The target was a VRR-NUC domain containing protein from an uncultured Caudovirales phage: MNVKTFKKTYKKSVPKPKNAPESEANQQEIVIKYLRLAYPHALYCASAGGMRTSYLQAIKMKRTGYVKGFPDLFIYEPNQDYHGLAIEMKKEKKGVASPEQKSWQEQLRNRGYASYICKGSEEAIKVIDEYFNS

The starting binder was a nanobody: QVQLVESGGGLVQAGGSLRLSCAASGSTSSILFMGWYRQAPGKQRDFLAVIISDDMIYYADSVKGRFTISRDNAKNTAYLQMNSLKVEDTAVYYCAAAKSGYDDGVYWGQGTQVTVSS

In silico complex, binder last:
């Protein structure tokens, strides 16, 4: 359960049961599993833009169309009000949107998408439930 | 590999209660989600409730307030306490589980019949 602290290790911010991960990636895994269980027909994809990459891979992503700040999770299911739902995942206690992330949210909203910054899996699941049940 | 076995179904009068159990066996240490679904004849399988390993609990609106999901990790068992049962709750009830990590499959039990008589 103890993770050796290195420059690349996520900092744990909340005491949790032995198997309760604290990272944005682990929180996103919870969201994805929930989505599959509760909304099995929903079309979605996660972005790889927040993952660590080599310098050369980062250049390739930019050259092939990645735009900084693109949301972590996009649900391609329209509802009565919106064309789709974008979710930016943040750690429960440290979720501050970057200027690029805020710009993406604003531009998506202006184009008829729902877009949220969610601090932890509980907040994201609530947003997803409201989206599908509104 | 995970195997799920439901129990606790049966015949009950409207207004009554039942408690369903779902025992998991096999590679259970990586189970993150356990949940309950039901399927009435001629209908699609409906989501009812899910419990996640850090005690995050979610219910479908149709059963909120009447059904309670819980989990005993030492026994690798999930429970569904069903109160104030109605005739429209008559269905086959299925347990489901999902693992943490890369495995994106859902494991299903064989189902247990619940019949609510008026």
């Amino acid at each position: 359960m103890n993770v050796k602290t290195f420059k690349k290790t996520y900092k744990k911010s909340v005491p949790k049961p032995k198997n309760a991960p604290e990272s944005e990636a682990n929180q996103q895994e919870i969201v994805i599993k929930y989505l599959r269980l509760a909304y099995p027909h929903a079309l979605y994809c996660a972005s790889a833009g927040g993952m660590r990459t080599s310098y050369l891979q980062a250049i390739k992503m930019k050259r092939t169309g990645y735009v900084k700040g693109f949301p972590d999770l996009f649900i391609y299911e329209p509802n009565q009000d919106y064309h789709g739902l974008a979710i930016e995942m943040k750690k429960e206690k440290k979720g501050v949107a970057s200027p690029e992330q805020k710009s993406w949210q604003e531009q998506l909203r202006n184009r008829g998408y729902a877009s949220y910054i969610c601090k932890g899996s509980e907040e994201a699941i609530k947003v997803i439930d409201e989206y599908f049940n509104s | 590999q995970v195997q799920l076995v439901e129990s606790g179904g049966g015949l009950v009068q409207a207004g009554g209660s039942l408690r369903l159990s779902c025992a998991a066996s096999g590679s259970t240490s990586s189970i993150l989600f356990m949940g309950w679904y039901r399927q009435a004849p001629g209908k699609q399988r409906d989501f009812l409730a899910v419990i996640i390993s850090d005690d995050m609990i979610y219910y479908a609106d149709s059963v909120k307030g009447r059904f309670t999901i819980s989990r005993d990790n030492a026994k690798n068992t999930a429970y569904l306490q069903m109160n104030s049962l109605k005739v429209e709750d008559t269905a086959v009830y299925y347990c489901a589980a999902a693992k943490s990590g890369y495995d994106d499959g859902v494991y299903w039990g064989q189902g247990t019949q619940v019949t609510v008589s008026s």

The site centred on a target helix bearing I30, K33, Y34, R36, L37 and A38, with S121, E122 and I125 on another helix nearby. The nanobody met it with all three CDR loops and with framework residues Y37 and F47. Numbering runs sequentially along each chain rather than by an antibody scheme. Every structure and binding outcome here came from computation, not experiment. Each candidate was compared with the parent sequence, the best design up to that point.

Given Y58I in CDR2, the first candidate was expected to fall short of the parent sequence in binding. The tyrosine had rested against target Y34 and I125, while the variant could not be placed reliably. Isoleucine, though hydrophobic, may have been a poor substitute for a long, flat ring.

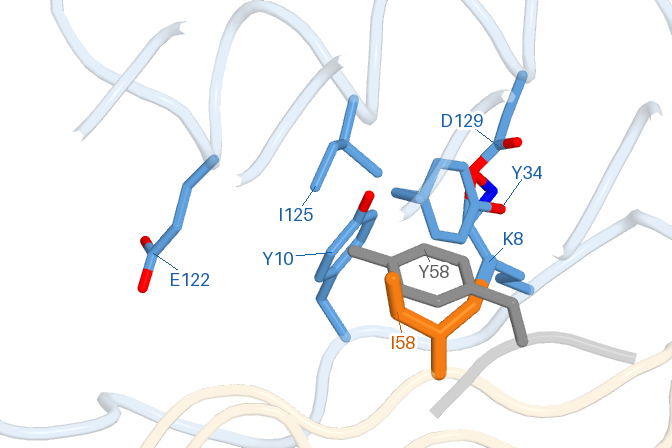
Y58I near target Y34 and I125, with the old side chain gray, the new one orange and target residues blue. Only one of the repeated predictions is pictured each time, with dashes for its possible hydrogen bonds; the discussion ignores those that don't recur across predictions.

With Y58T in place, predicted binding fell, and the docking was uncertain. The short threonine retained a hydroxyl but presumably could not span target Y34 and I125.

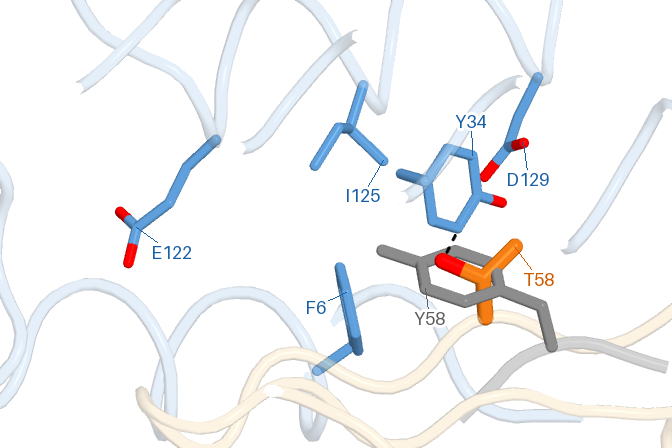
Y58T near target Y34, I125 and D129.

Predicted affinity after Y58H stood far below that of the parent sequence, again without a dependable pose. Histidine is smaller and more polar than tyrosine, so aromatic character alone seemed insufficient beside target Y34 and I125.

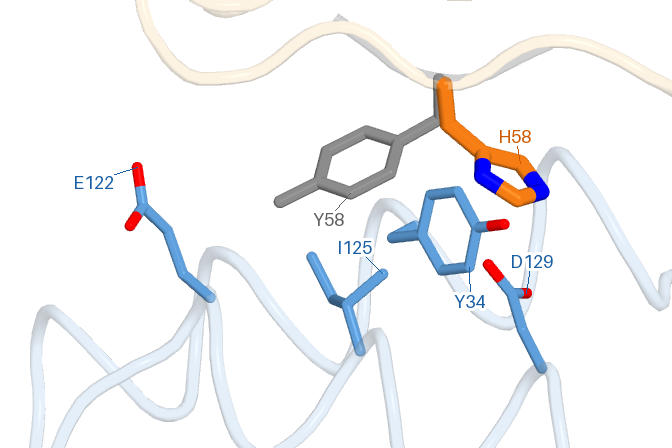
Y58H laid onto the earlier pose, near target Y34 and I125.

The V50L variant was predicted to lose affinity. This CDR2 valine had lain against target Y34. No trustworthy model of the new complex emerged, but the longer leucine may have crowded that ring.

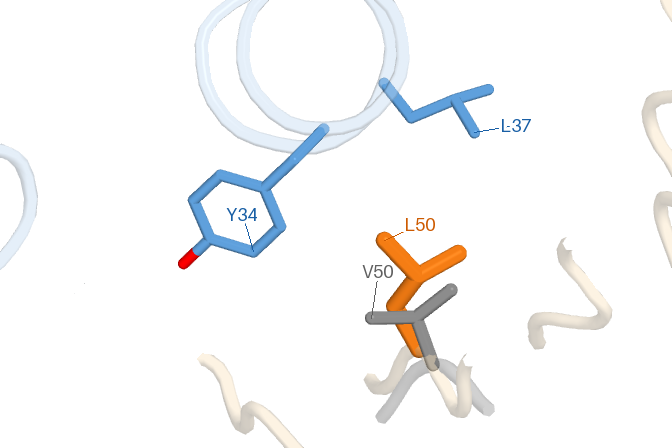
V50L beside target Y34 and L37.

Given D104E in CDR3, the candidate was expected to bind less well than the parent sequence. The aspartate had leaned on target R36 and formed a salt bridge with it. Glutamate kept the charge yet left the pose unresolved, suggesting that side-chain length mattered.

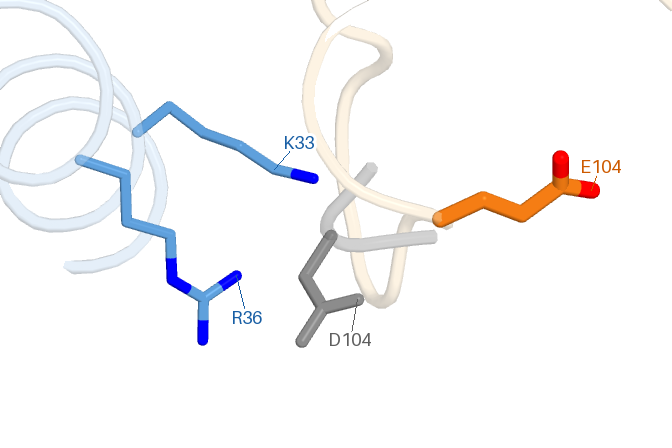
D104E laid onto the earlier pose, near target K33 and R36.

With K99Q in CDR3, modelled binding dropped and the binder's placement became doubtful. The lysine had hydrogen-bonded to target K33 through the backbone, which glutamine could also do, so the contacts did not explain the loss.

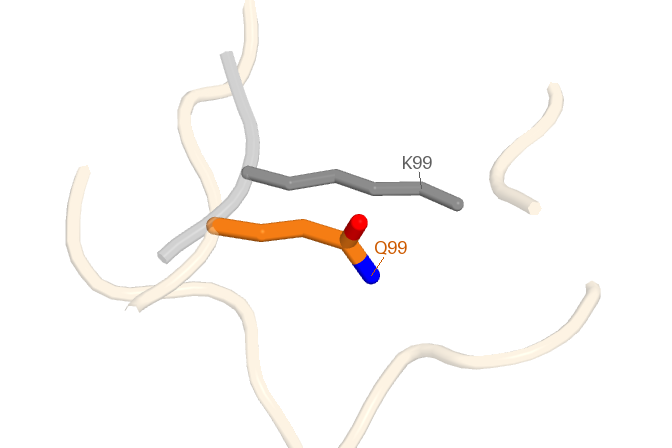
K99Q, with no target residue close enough to be drawn.

Computed affinity after D104G lay far below that of the parent sequence, and no reliable pose was found. Glycine removed the side chain that had met target R36 and may also have loosened CDR3. Together with the glutamate result, this suggested that aspartate's particular shape suited the loop.

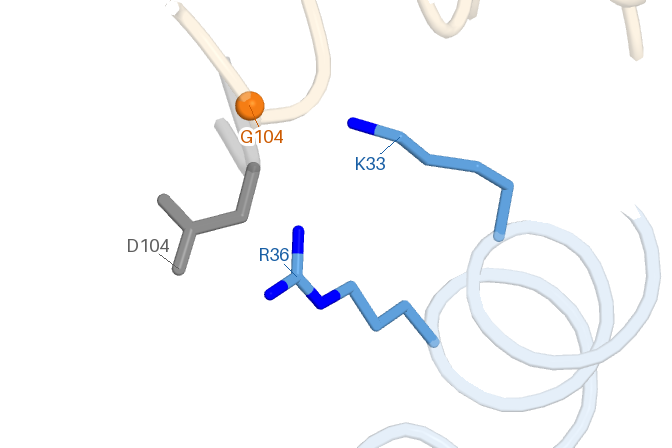
D104G near target K33 and R36.

The L32Y variant was predicted to lose much of its affinity. This CDR1 leucine had only grazed target I30, and the variant had no convincing pose. A bulky, rigid ring may not have fitted at this edge of the site.

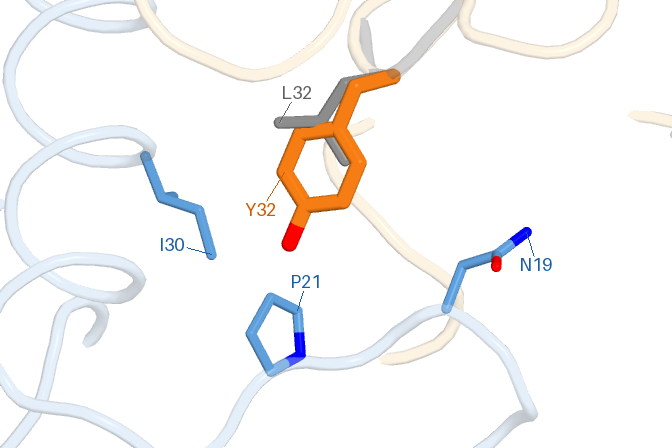
L32Y laid onto the earlier pose, near target N19, P21 and I30.

Given V106I in CDR3, the candidate was expected to surpass the parent sequence in binding. Both side chains sat against target L37, although the binder shifted its pose. The extra carbon plausibly made a fuller hydrophobic contact, and this candidate became the parent sequence.

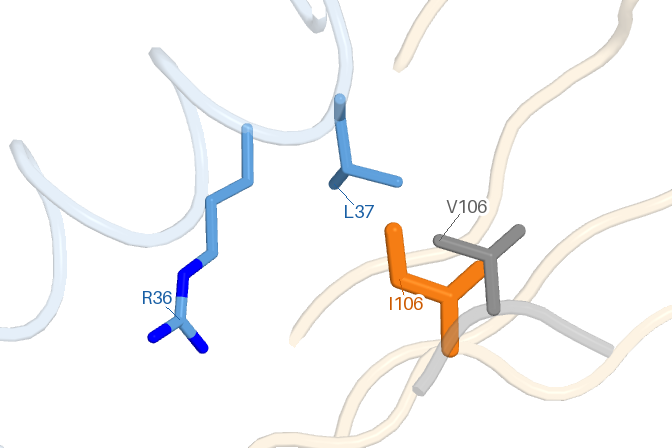
V106I beside target R36 and L37.

With A98M added in CDR3, predicted binding rose. Alanine had scarcely reached target L37, whereas methionine nestled against both L37 and K33. The long, flexible side chain apparently filled spare room, outweighing the loss of a backbone hydrogen bond between binder D103 and target K33. The substitution was carried forward with V106I.

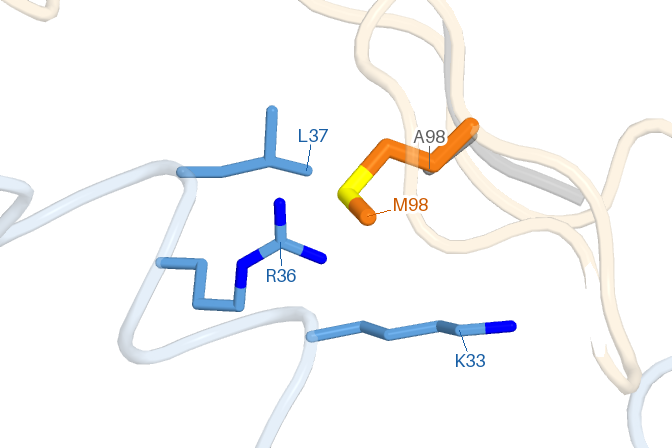
A98M among target K33, R36 and L37.

Modelled affinity after Y58A stood far below that of the new parent sequence. The binder moved, and the alanine touched target F6 and Y34 but not I125. A methyl group evidently could not cover the surface the tyrosine had spanned.

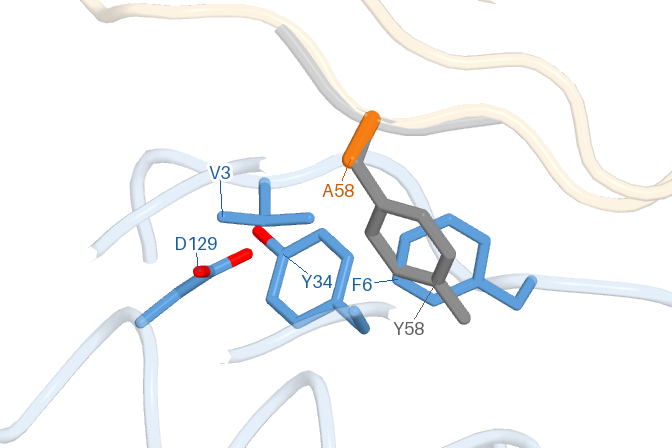
Y58A near target F6 and Y34, with the old binder laid onto the new pose.

The M98Y variant was predicted to suffer a large loss of affinity. Tyrosine kept contact with target L37 but not K33, and the pose changed. Binder L32 gained contact with target E29 and K33, and binder F47 with L37. However, binder F33 came away from target Y34 and L37, and binder Y37 lost its hydrogen bond to the L37 backbone. The stiff ring seemed to disrupt packing that methionine could adapt to.

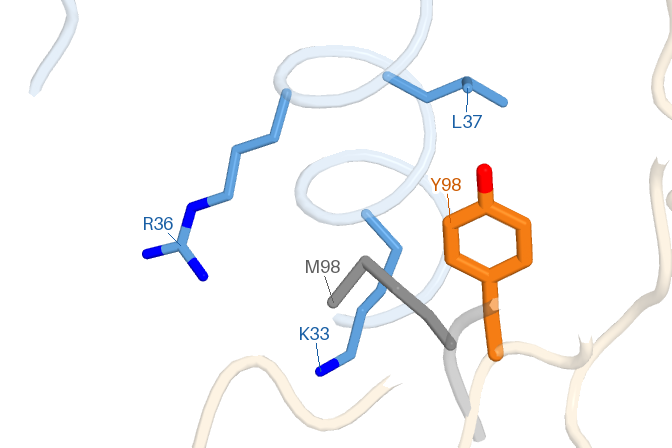
M98Y among target K33, R36 and L37.

Given Y58N, the candidate was expected to fall far short of the parent sequence in binding. In a shifted pose, asparagine hydrogen-bonded to target Y34, Y39 and D129 but gave up the packing against Y34 and I125. Binder M56 reached I125 and binder D103 regained its backbone bond to K33, while binder G101 lost one to target E29. Polar contacts apparently did not repay the loss of the ring, perhaps because such groups bond equally well with water.

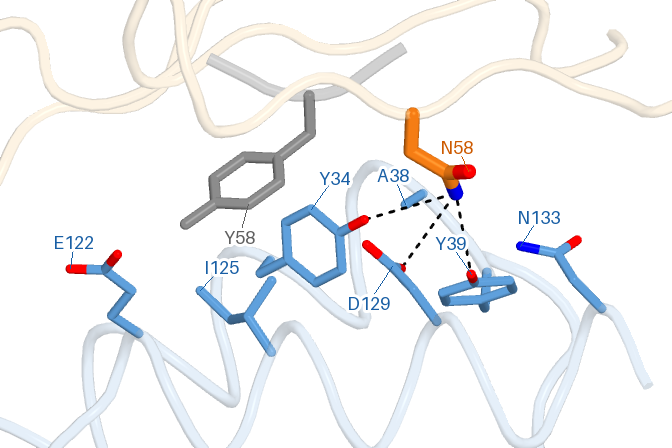
Y58N near target Y34, Y39, I125 and D129.

With F33L in CDR1, computed binding increased. Leucine preserved the phenylalanine's contacts with target K33, Y34 and L37 but released I30. Binder L32 and I52 now packed against I30, and L32 also met target E29. The smaller side chain may have let its neighbours settle closer, and it joined V106I and A98M in the parent sequence.

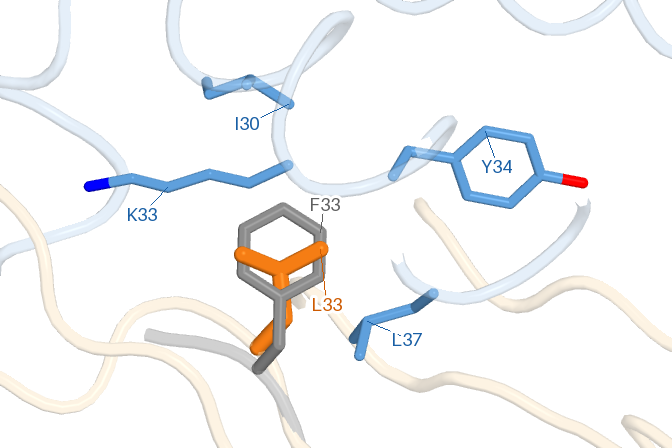
F33L among target I30, K33, Y34 and L37.

Predicted affinity after I52L in CDR2 stood far below that of the parent sequence. Isoleucine had lain against target I30, whereas its isomer yielded no credible pose. With size and hydrophobicity unchanged, the position of the branch probably mattered, either for that contact or for the loop's shape.

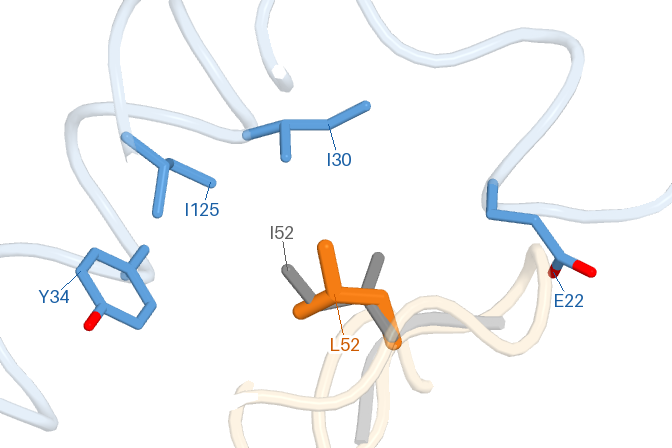
I52L laid onto the earlier pose, near target I30 and Y34.

The L33I variant was predicted to keep roughly the affinity of the parent sequence. Isoleucine held target Y34 and L37 but not K33. Binder V50 gained contact with L37, while binder L32 parted from target E29. These changes seemed to cancel, and leucine was retained.

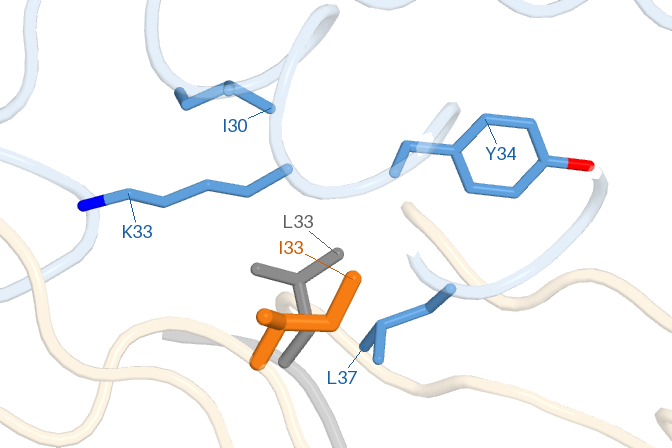
L33I among target I30, K33, Y34 and L37.

The best design combined F33L, A98M and V106I, and was predicted, with a confidently modelled interface, to bind far better than the start: QVQLVESGGGLVQAGGSLRLSCAASGSTSSILLMGWYRQAPGKQRDFLAVIISDDMIYYADSVKGRFTISRDNAKNTAYLQMNSLKVEDTAVYYCAAMKSGYDDGIYWGQGTQVTVSS

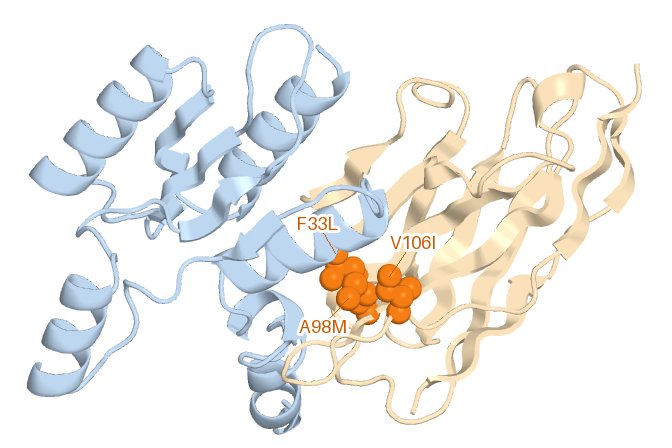
The final complex, with the target pale blue, the binder pale orange and the side chains at positions 33, 98 and 106 as orange spheres.

The predictions favored closely fitted hydrophobic side chains along the target helix from I30 to L37. Around target L37, they preferred a flexible methionine at binder position 98, isoleucine at 106 and a medium aliphatic residue, leucine or isoleucine, at 33. Target Y34 was best served by a small valine at 50 and by tyrosine at 58, which also reached I125. Target I30 was matched by isoleucine at 52 and by leucine at 32, which in the final model also covered target P21, E22, A25 and E29.

Polar contacts came largely through the backbone, linking binder K99 and G101 to target K33, G101 to E29, and framework Y37 to L37. Lysine was preferred at 99 and aspartate at 104, although the final model showed D104 joined to target R36 by a backbone hydrogen bond rather than the original salt bridge. Binder F47 and M56 completed the interface but were never varied.

The predictions argued against bulky rings at 32 and 98, smaller or more polar replacements for Y58, and glycine at 104. Even conservative changes, namely leucine at 50 or 52 and glutamate at 104, lowered predicted binding, suggesting that this target selected for shape as well as chemistry.